# Reshaping a nanobody interface on FliS

The nanobody covers a largely helical surface of FliS, a flagellar secretion chaperone from Sphingomonadales. Neighboring helices present a stretch of hydrophobic side chains bordered by acidic ones, and a segment near the N terminus adds to the site.

Target sequence: MLDTLARPNGGAPNNTALQSYGRIALDARVAGASPHQLIAMLYQRLESLMREAHEAARFGNSARRLRATERALTIVDGLDTTLDMKRGGDVARALHEVYGLLRSRLLDGRAEGLGEAVNSVGEIRAAWVEMAAQLRGIAAN

Starting nanobody: DVQLQASGGGSVQAGGSLRLSCVASQNISSMVSLGWYRQVPGSQRERVALIFAGRPIYAGSVEGRFTISRDNAKNSIYLQMNNLKPEDSAVYYCRARRANVYWGQGTQVTVSS

Predicted complex (target, then binder):
């Protein structure tokens, strides 16, 4: 492993998605936190809010749905506006597309579309969480 | 609309190897994730291996035995499966995500004792 534990460059993680969020990654390093962990935490919060909006939509609770939607859109907009399209290339463009779909489902407010969006966010969140965990395991070795 | 064509399944004895291939109809470099899922009858599809943000991620049950890779010039992803076990028997699906999710048709892998 040796060489993956000792590598000083981007050889540890391929960080194309992190290149898409260069400012967030810089802030994480300044604060002493893993960039992957910060992105995963944002996705976890977003997933929670979208699940709340989905549930509220299912039960016809418009006030709760709109509050959760407003908070979710804030996170989506933050993720979208901090994308670095120059450094992130095709991956950044793909993530921008995802955020457009999430925004559309949130604004539409129908339970079926929100449920699909929750599943999409959860899948991407799980990938970020696993990547962060693998990097902690590599660093601990 | 992205089409995915999976191939390389078959029957092998335990301990054997197979290599799955999946060819995409569009450029795979623009995908958020590319990977392989598998399904046994009566169960949900489970993630086997995924390239996310350029980094491979494996299910614990296959780590060390399976290797995912891609060839952007050929719009292809691959799953090398070594030291196969009967519990690896399933239909294997390749999958690509951008905003939407695209699935390939499955390819059957059968591992005999």
């Amino acid at each position: 492993m040796l060489d993956t534990l000792a590598r000083p460059n981007g050889g540890a993680p391929n960080n194309t998605a992190l290149q898409s969020y260069g400012r967030i990654a810089l802030d994480a390093r300044v604060a002493g936190a893993s960039p992957h962990q910060l992105i995963a935490m944002l996705y976890q919060r977003l997933e929670s809010l979208m699940r709340e909006a989905h549930e509220a939509a299912r039960f016809g609770n418009s006030a709760r749905r709109l509050r959760a939607t407003e908070r979710a859109l804030t996170i989506v907009d933050g993720l979208d506006t901090t994308l670095d399209m120059k450094r992130g290339g095709d991956v950044a463009r793909a993530l921008h597309e995802v955020y457009g779909l999430l925004r559309s489902r949130l604004l539409d407010g129908r339970a079926e579309g929100l449920g699909e969006a929750v599943n999409s966010v959860g899948e991407i969140r799980a990938a970020w969480v696993e990547m962060a965990a693998q990097l902690r395991g590599i660093a601990a070795n | 609309d992205v089409q995915l064509q999976a191939s390389g399944g078959g029957s092998v004895q335990a301990g054997g190897s197979l290599r799955l291939s999946c060819v995409a109809s569009q450029n795979i470099s623009s995908m958020v994730s590319l990977g392989w899922y598998r399904q046994v009858p009566g169960s949900q599809r489970e993630r086997v291996a995924l390239i996310f943000a350029g980094r491979p991620i494996y299910a614990g049950s296959v780590e060390g035995r399976f290797t995912i890779s891609r060839d952007n010039a050929k719009n292809s992803i691959y799953l090398q499966m070594n030291n196969l076990k009967p519990e690896d028997s399933a239909v294997y699906y390749c999958r690509a995500r951008r905003a939407n999710v695209y699935w390939g048709q499955g390819t059957q892998v059968t591992v005999s004792s």

All structures and outcomes here are predictions, untested by experiment. Each candidate is compared with the reference, the best design so far, which is initially the starting nanobody.

## A to K at position 99

A99, in the binder's CDR3, rests against target E97. With lysine there, predicted affinity is essentially unchanged, and the reference stays. K99 lies against target V98 and L101 without forming a salt bridge to E97, so the added charge appears to go unused.

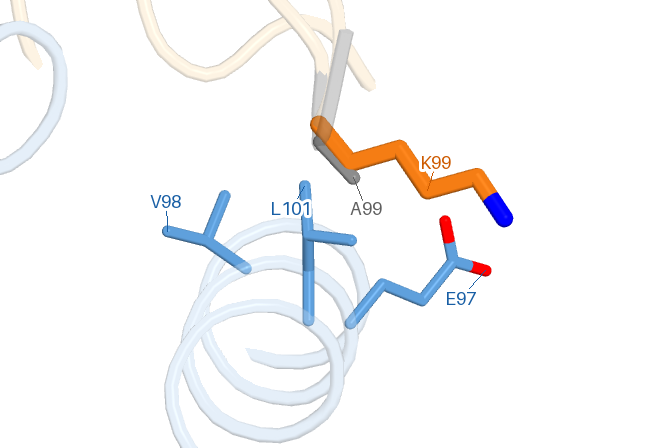
A to K at position 99, with the old side chain gray, the new one orange, and target E97, V98 and L101 blue. These views use one predicted model apiece and draw its polar contacts as dashes; some don't hold up in repeat predictions, and the text doesn't count them.

## A to P at position 53

In CDR2, binder A53 touches target A17. Proline is computed to be unfavorable. The candidate has no reliable pose, so contacts cannot explain the result, although proline's constrained backbone may not suit this loop.

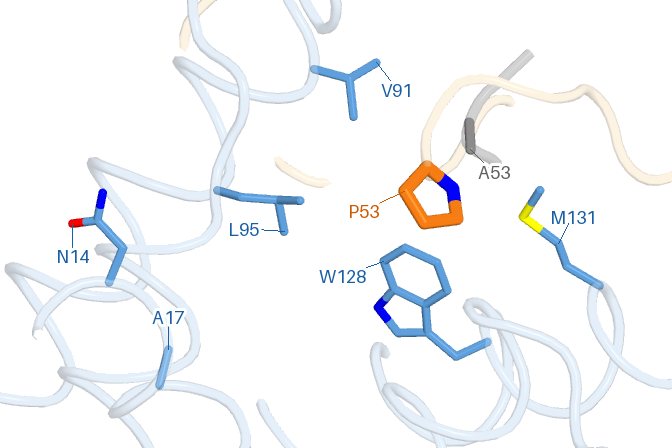
A to P at position 53, near target A17, V91, L95 and W128.

## S to A at position 29 and R to I at position 98

Binder S29 in CDR1 hydrogen-bonds to target D90, while R98 in CDR3 grazes target A94, E97 and V98. Predicted affinity decreases, and the nanobody cannot be placed with confidence. Both mutations remove polar groups near acidic residues, and either could be responsible.

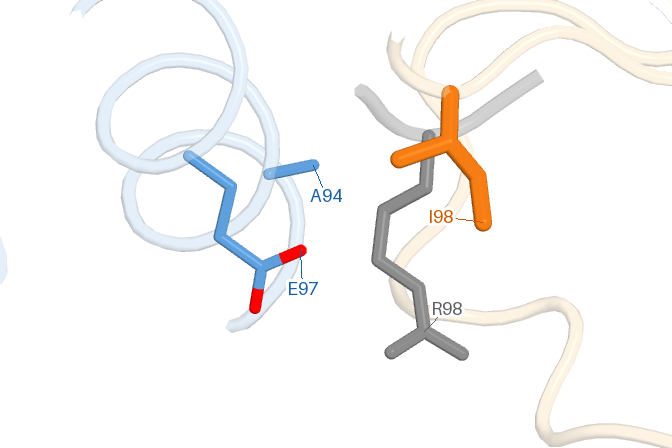
R to I at position 98, beside target A94 and E97.

## R to K at position 55 and R to G at position 97

R55 in CDR2 lies across target M131 and L135. R97 in CDR3 hydrogen-bonds to target S120, leans on S120 and I124, and forms a salt bridge with E123. Predicted affinity decreases sharply, leaving no dependable pose. Glycine can supply none of those side-chain interactions and is the likelier cause, but the mutations are not tested separately.

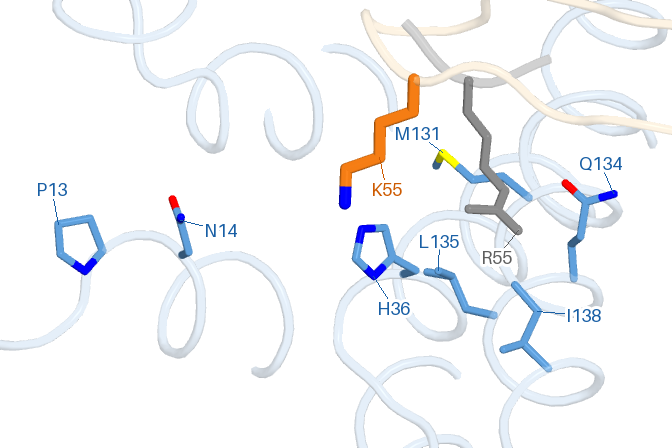
R to K at position 55, near target M131, Q134, L135 and I138.

## G to S at position 54

G54 in CDR2 only brushes target N14. The mutation is computed to be neutral and is not kept. Serine makes a similarly faint contact with target V91, suggesting that neither residue contributes much here.

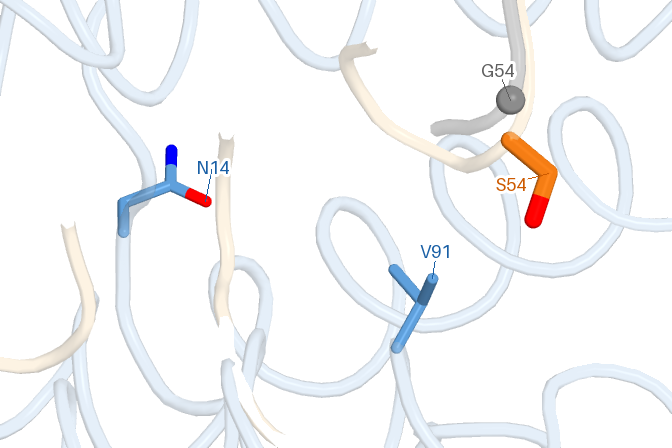
G to S at position 54, with target N14 and V91.

## R to M at position 55

This candidate changes only binder R55, which covers target M131 and L135. Predicted affinity holds about level, and the reference is retained. Methionine covers the same pair, which suggests that arginine serves here through its hydrocarbon stem and that its charge is dispensable.

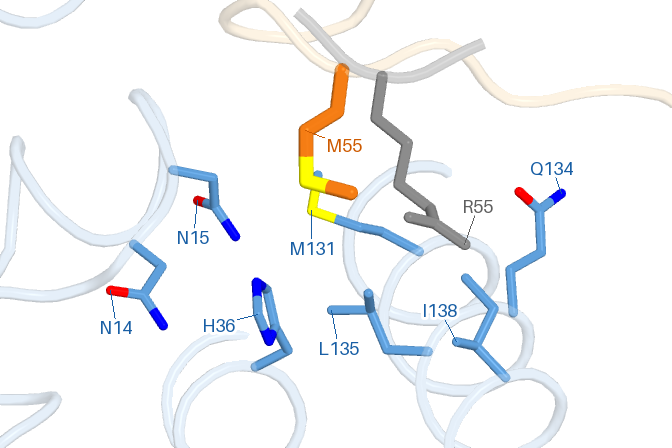
R to M at position 55, near target M131, Q134, L135 and I138.

## R to F at position 55 and R to K at position 95

Binder R55, on target M131 and L135, now changes together with CDR3 residue R95, which forms a salt bridge with target E123. Predicted affinity increases, and this candidate becomes the reference.

F55 contacts target Q134 as well as M131 and L135. K95 preserves the salt bridge, although framework Y37 loses its hydrogen bond to target E123. An aromatic ring plausibly covers the largely nonpolar patch better than arginine does, but this comparison cannot divide the credit between the mutations.

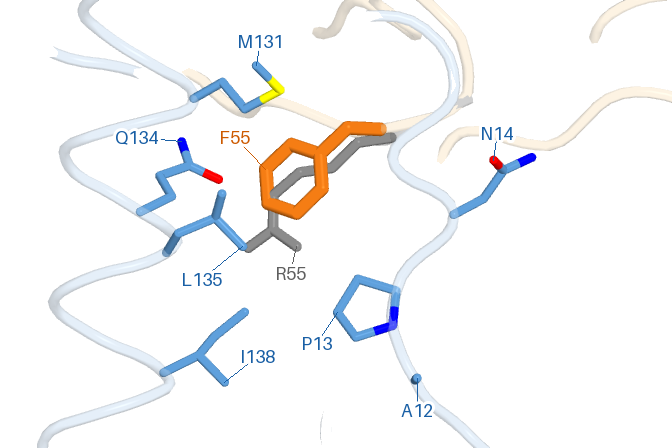
R to F at position 55, among target N14, M131, Q134, L135 and I138.

## F to Y at position 52 and Y to L at position 58

Both positions belong to CDR2. F52 sits against target I124, A127, W128 and M131, and Y58 makes a backbone hydrogen bond to target Q134. The pair is computed to be unfavorable. Y52 loses contact with M131, and L58 merely skims Q134. A hydroxyl may be poorly accommodated in the hydrophobic site, though the leucine could also contribute.

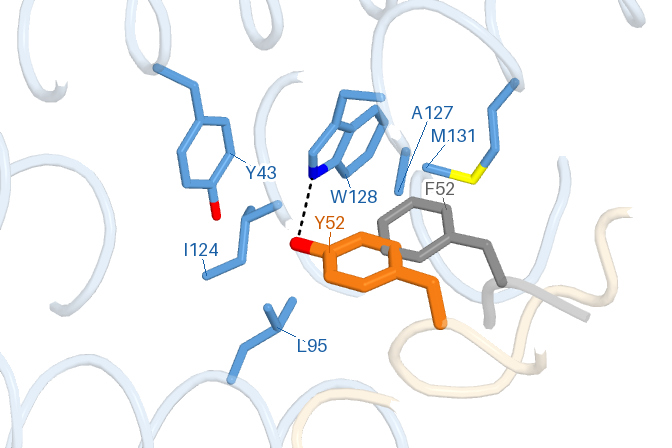
F to Y at position 52, with target I124, A127, W128 and M131.

## F to I at position 52

Here binder F52 changes alone, removing the ring that meets target I124, A127, W128 and M131. The decrease in predicted affinity is large. Isoleucine touches target E123, I124 and A127 but misses W128 and M131. The nanobody also shifts, and its V32 leaves target A94 and L95. The ring's reach and flat face probably help anchor the whole pose.

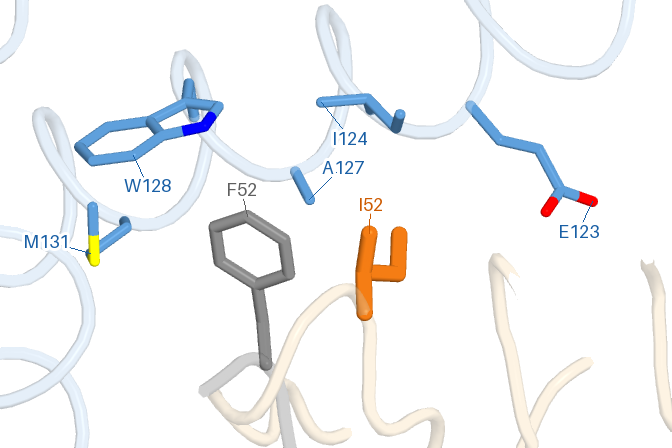
F to I at position 52, with target E123, I124, A127, W128 and M131.

## V to L at position 32

V32 in CDR1 contacts target A94 and L95. Leucine is computed to be favorable and joins F55 and K95 in the reference. It keeps target L95 and trades A94 for I124. The longer side chain seems to span the gap between helices, extending the hydrophobic cluster around binder F52.

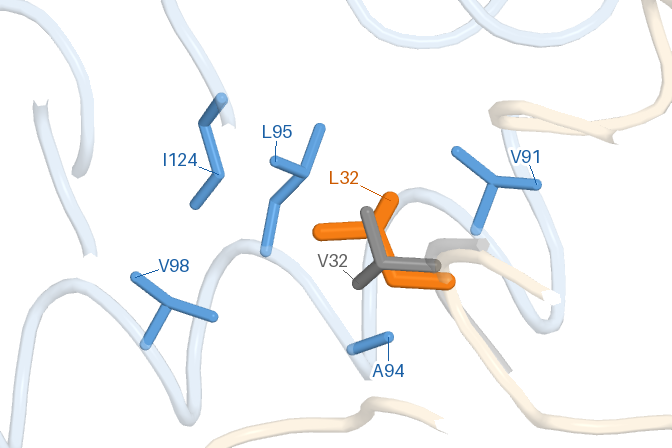
V to L at position 32, among target V91, A94, L95, V98 and I124.

## F to T at position 52 and N to T at position 100

Binder F52 occupies its site on target I124, A127, W128 and M131, whereas N100 in CDR3 scarcely reaches target L101. Predicted affinity decreases steeply. T52 retains only I124 and A127, and T100 has no persistent contact. The loss of W128 and M131 echoes the isoleucine candidate and points to position 52, without ruling out a cost at 100.

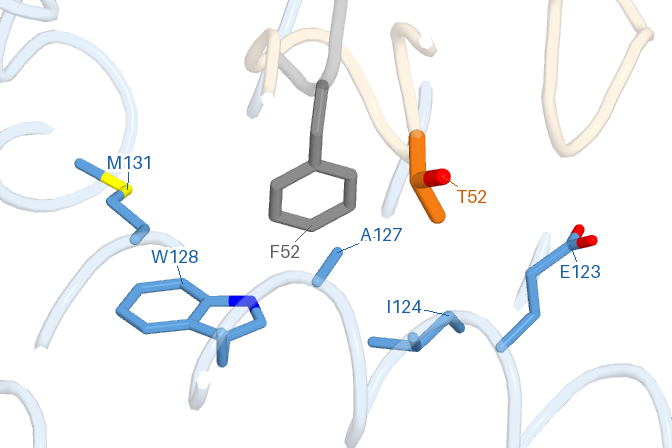
F to T at position 52, with target I124, A127, W128 and M131.

## F to I at position 52 and A to V at position 99

In the reference, binder F52 meets the hydrophobic patch around target W128, and binder A99 touches target E97 and L101. Changing both is computed to be strongly unfavorable. The nanobody moves, placing I52 on target E123 and A127 and V99 on target L101 and E116. New hydrogen bonds appear elsewhere, but they apparently cannot make up for the lost packing, including that of binder L32 on target L95.

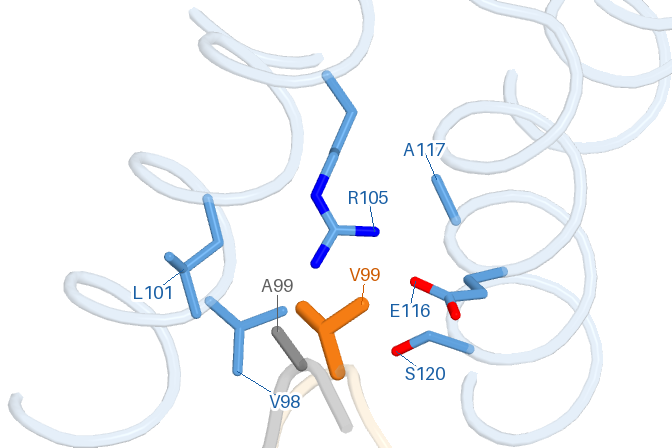
A to V at position 99, with the old binder superposed on the new pose, near target L101, R105 and E116.

## A to V at position 99

Valine now replaces binder A99, on target E97 and L101, with F52 left intact. Predicted affinity decreases. V99 keeps both contacts and adds target V98, but binder I57 loses target Q134 and binder R97 loses target I124. Since flexible lysine is tolerated in the starting design, the trouble may be valine's branching close to the backbone more than its size.

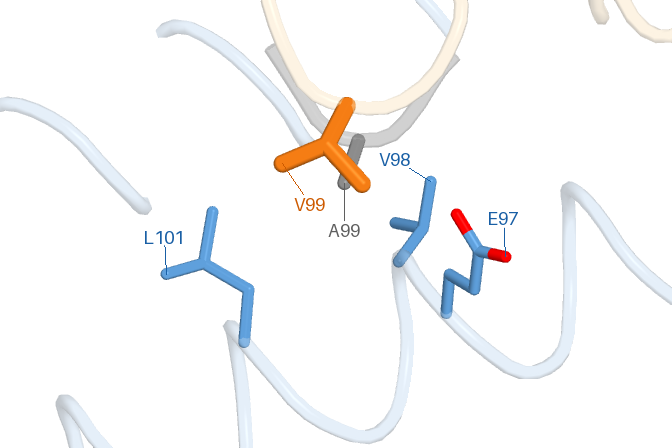
A to V at position 99, against target E97, V98 and L101.

## K to R at position 95 and A to V at position 99

Binder K95, paired with target E123, reverts to arginine, while A99 again changes beside target E97 and L101. Predicted affinity decreases greatly, more than with valine alone. R95 still forms the salt bridge, but the previous candidate's losses recur, and binder F55 also loses target I138. Lysine thus appears preferable at 95, at least alongside V99, perhaps because its smaller charged group fits more easily.

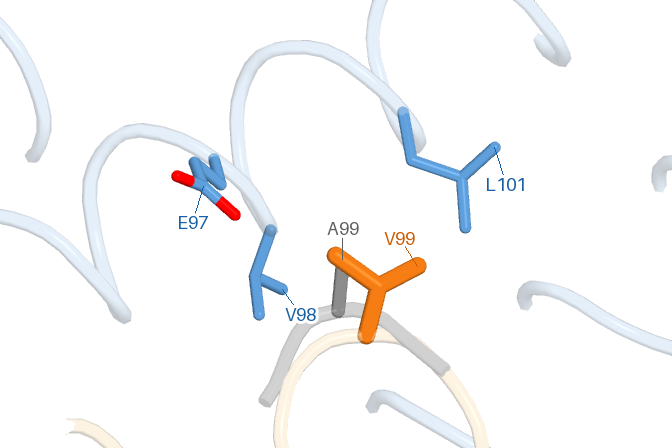
A to V at position 99 in the double mutant, with target E97, V98 and L101.

## S to R at position 29

In the current reference, S29 of CDR1 makes only glancing contact with target D90. Arginine leaves predicted affinity about the same and is not carried forward. It lies against D90 and forms a salt bridge, whose benefit may be offset by the cost of desolvating and ordering a long, charged side chain.

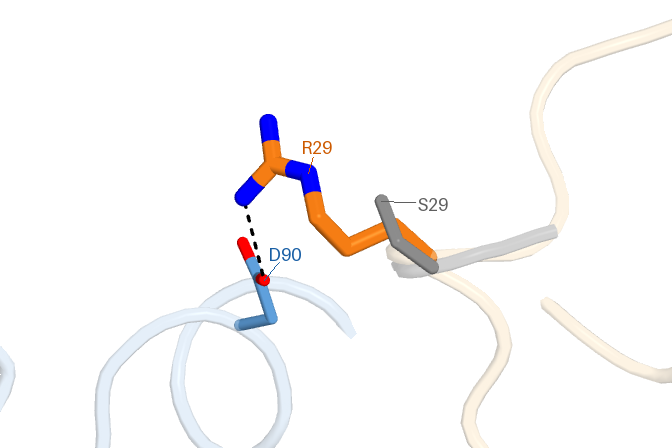
S to R at position 29, beside target D90.

## The design with L32, F55 and K95

The best design carries V to L at position 32, R to F at position 55 and R to K at position 95. Its predicted affinity increases greatly over the start, although confidence in the modelled interface is only moderate.

Final nanobody: DVQLQASGGGSVQAGGSLRLSCVASQNISSMLSLGWYRQVPGSQRERVALIFAGFPIYAGSVEGRFTISRDNAKNSIYLQMNNLKPEDSAVYYCKARRANVYWGQGTQVTVSS

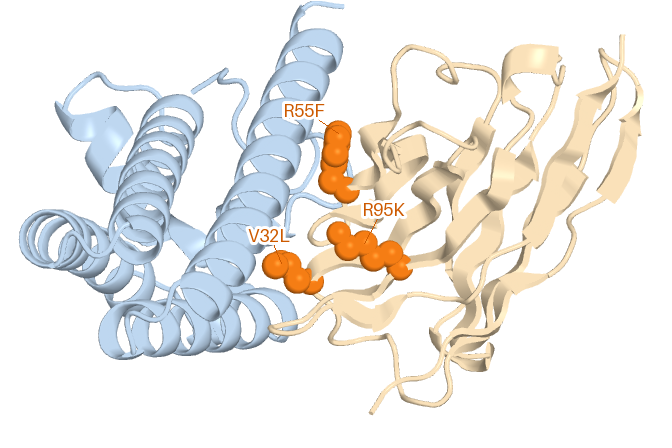
The whole final complex, with FliS pale blue, the nanobody pale orange, and side chains that differ from the start as orange spheres.

## What FliS asks of a binder

The predictions favor a hydrophobic center built around phenylalanine at binder position 52, reaching target W128 and M131. Leucine at 32 extends it across target L95 and I124. Position 55 tolerates a long nonpolar side chain, and the best design places phenylalanine there, over target M131, L135 and I138. Binder A53 and I57 add packing on either side.

At the polar border, the predictions favor positive charge facing target E123, supplied by lysine at 95 and arginine at 97, which also hydrogen-bonds to target S120. Alanine is sufficient at 99.

They argue against smaller side chains at 52, proline at 53 and valine at 99. Tyrosine at 52 and glycine at 97 are also suspect, though each appears only with another mutation. Extra positive charge at 29 or 99 brings no predicted gain, so a nearby acidic residue is not in itself a reason to add it.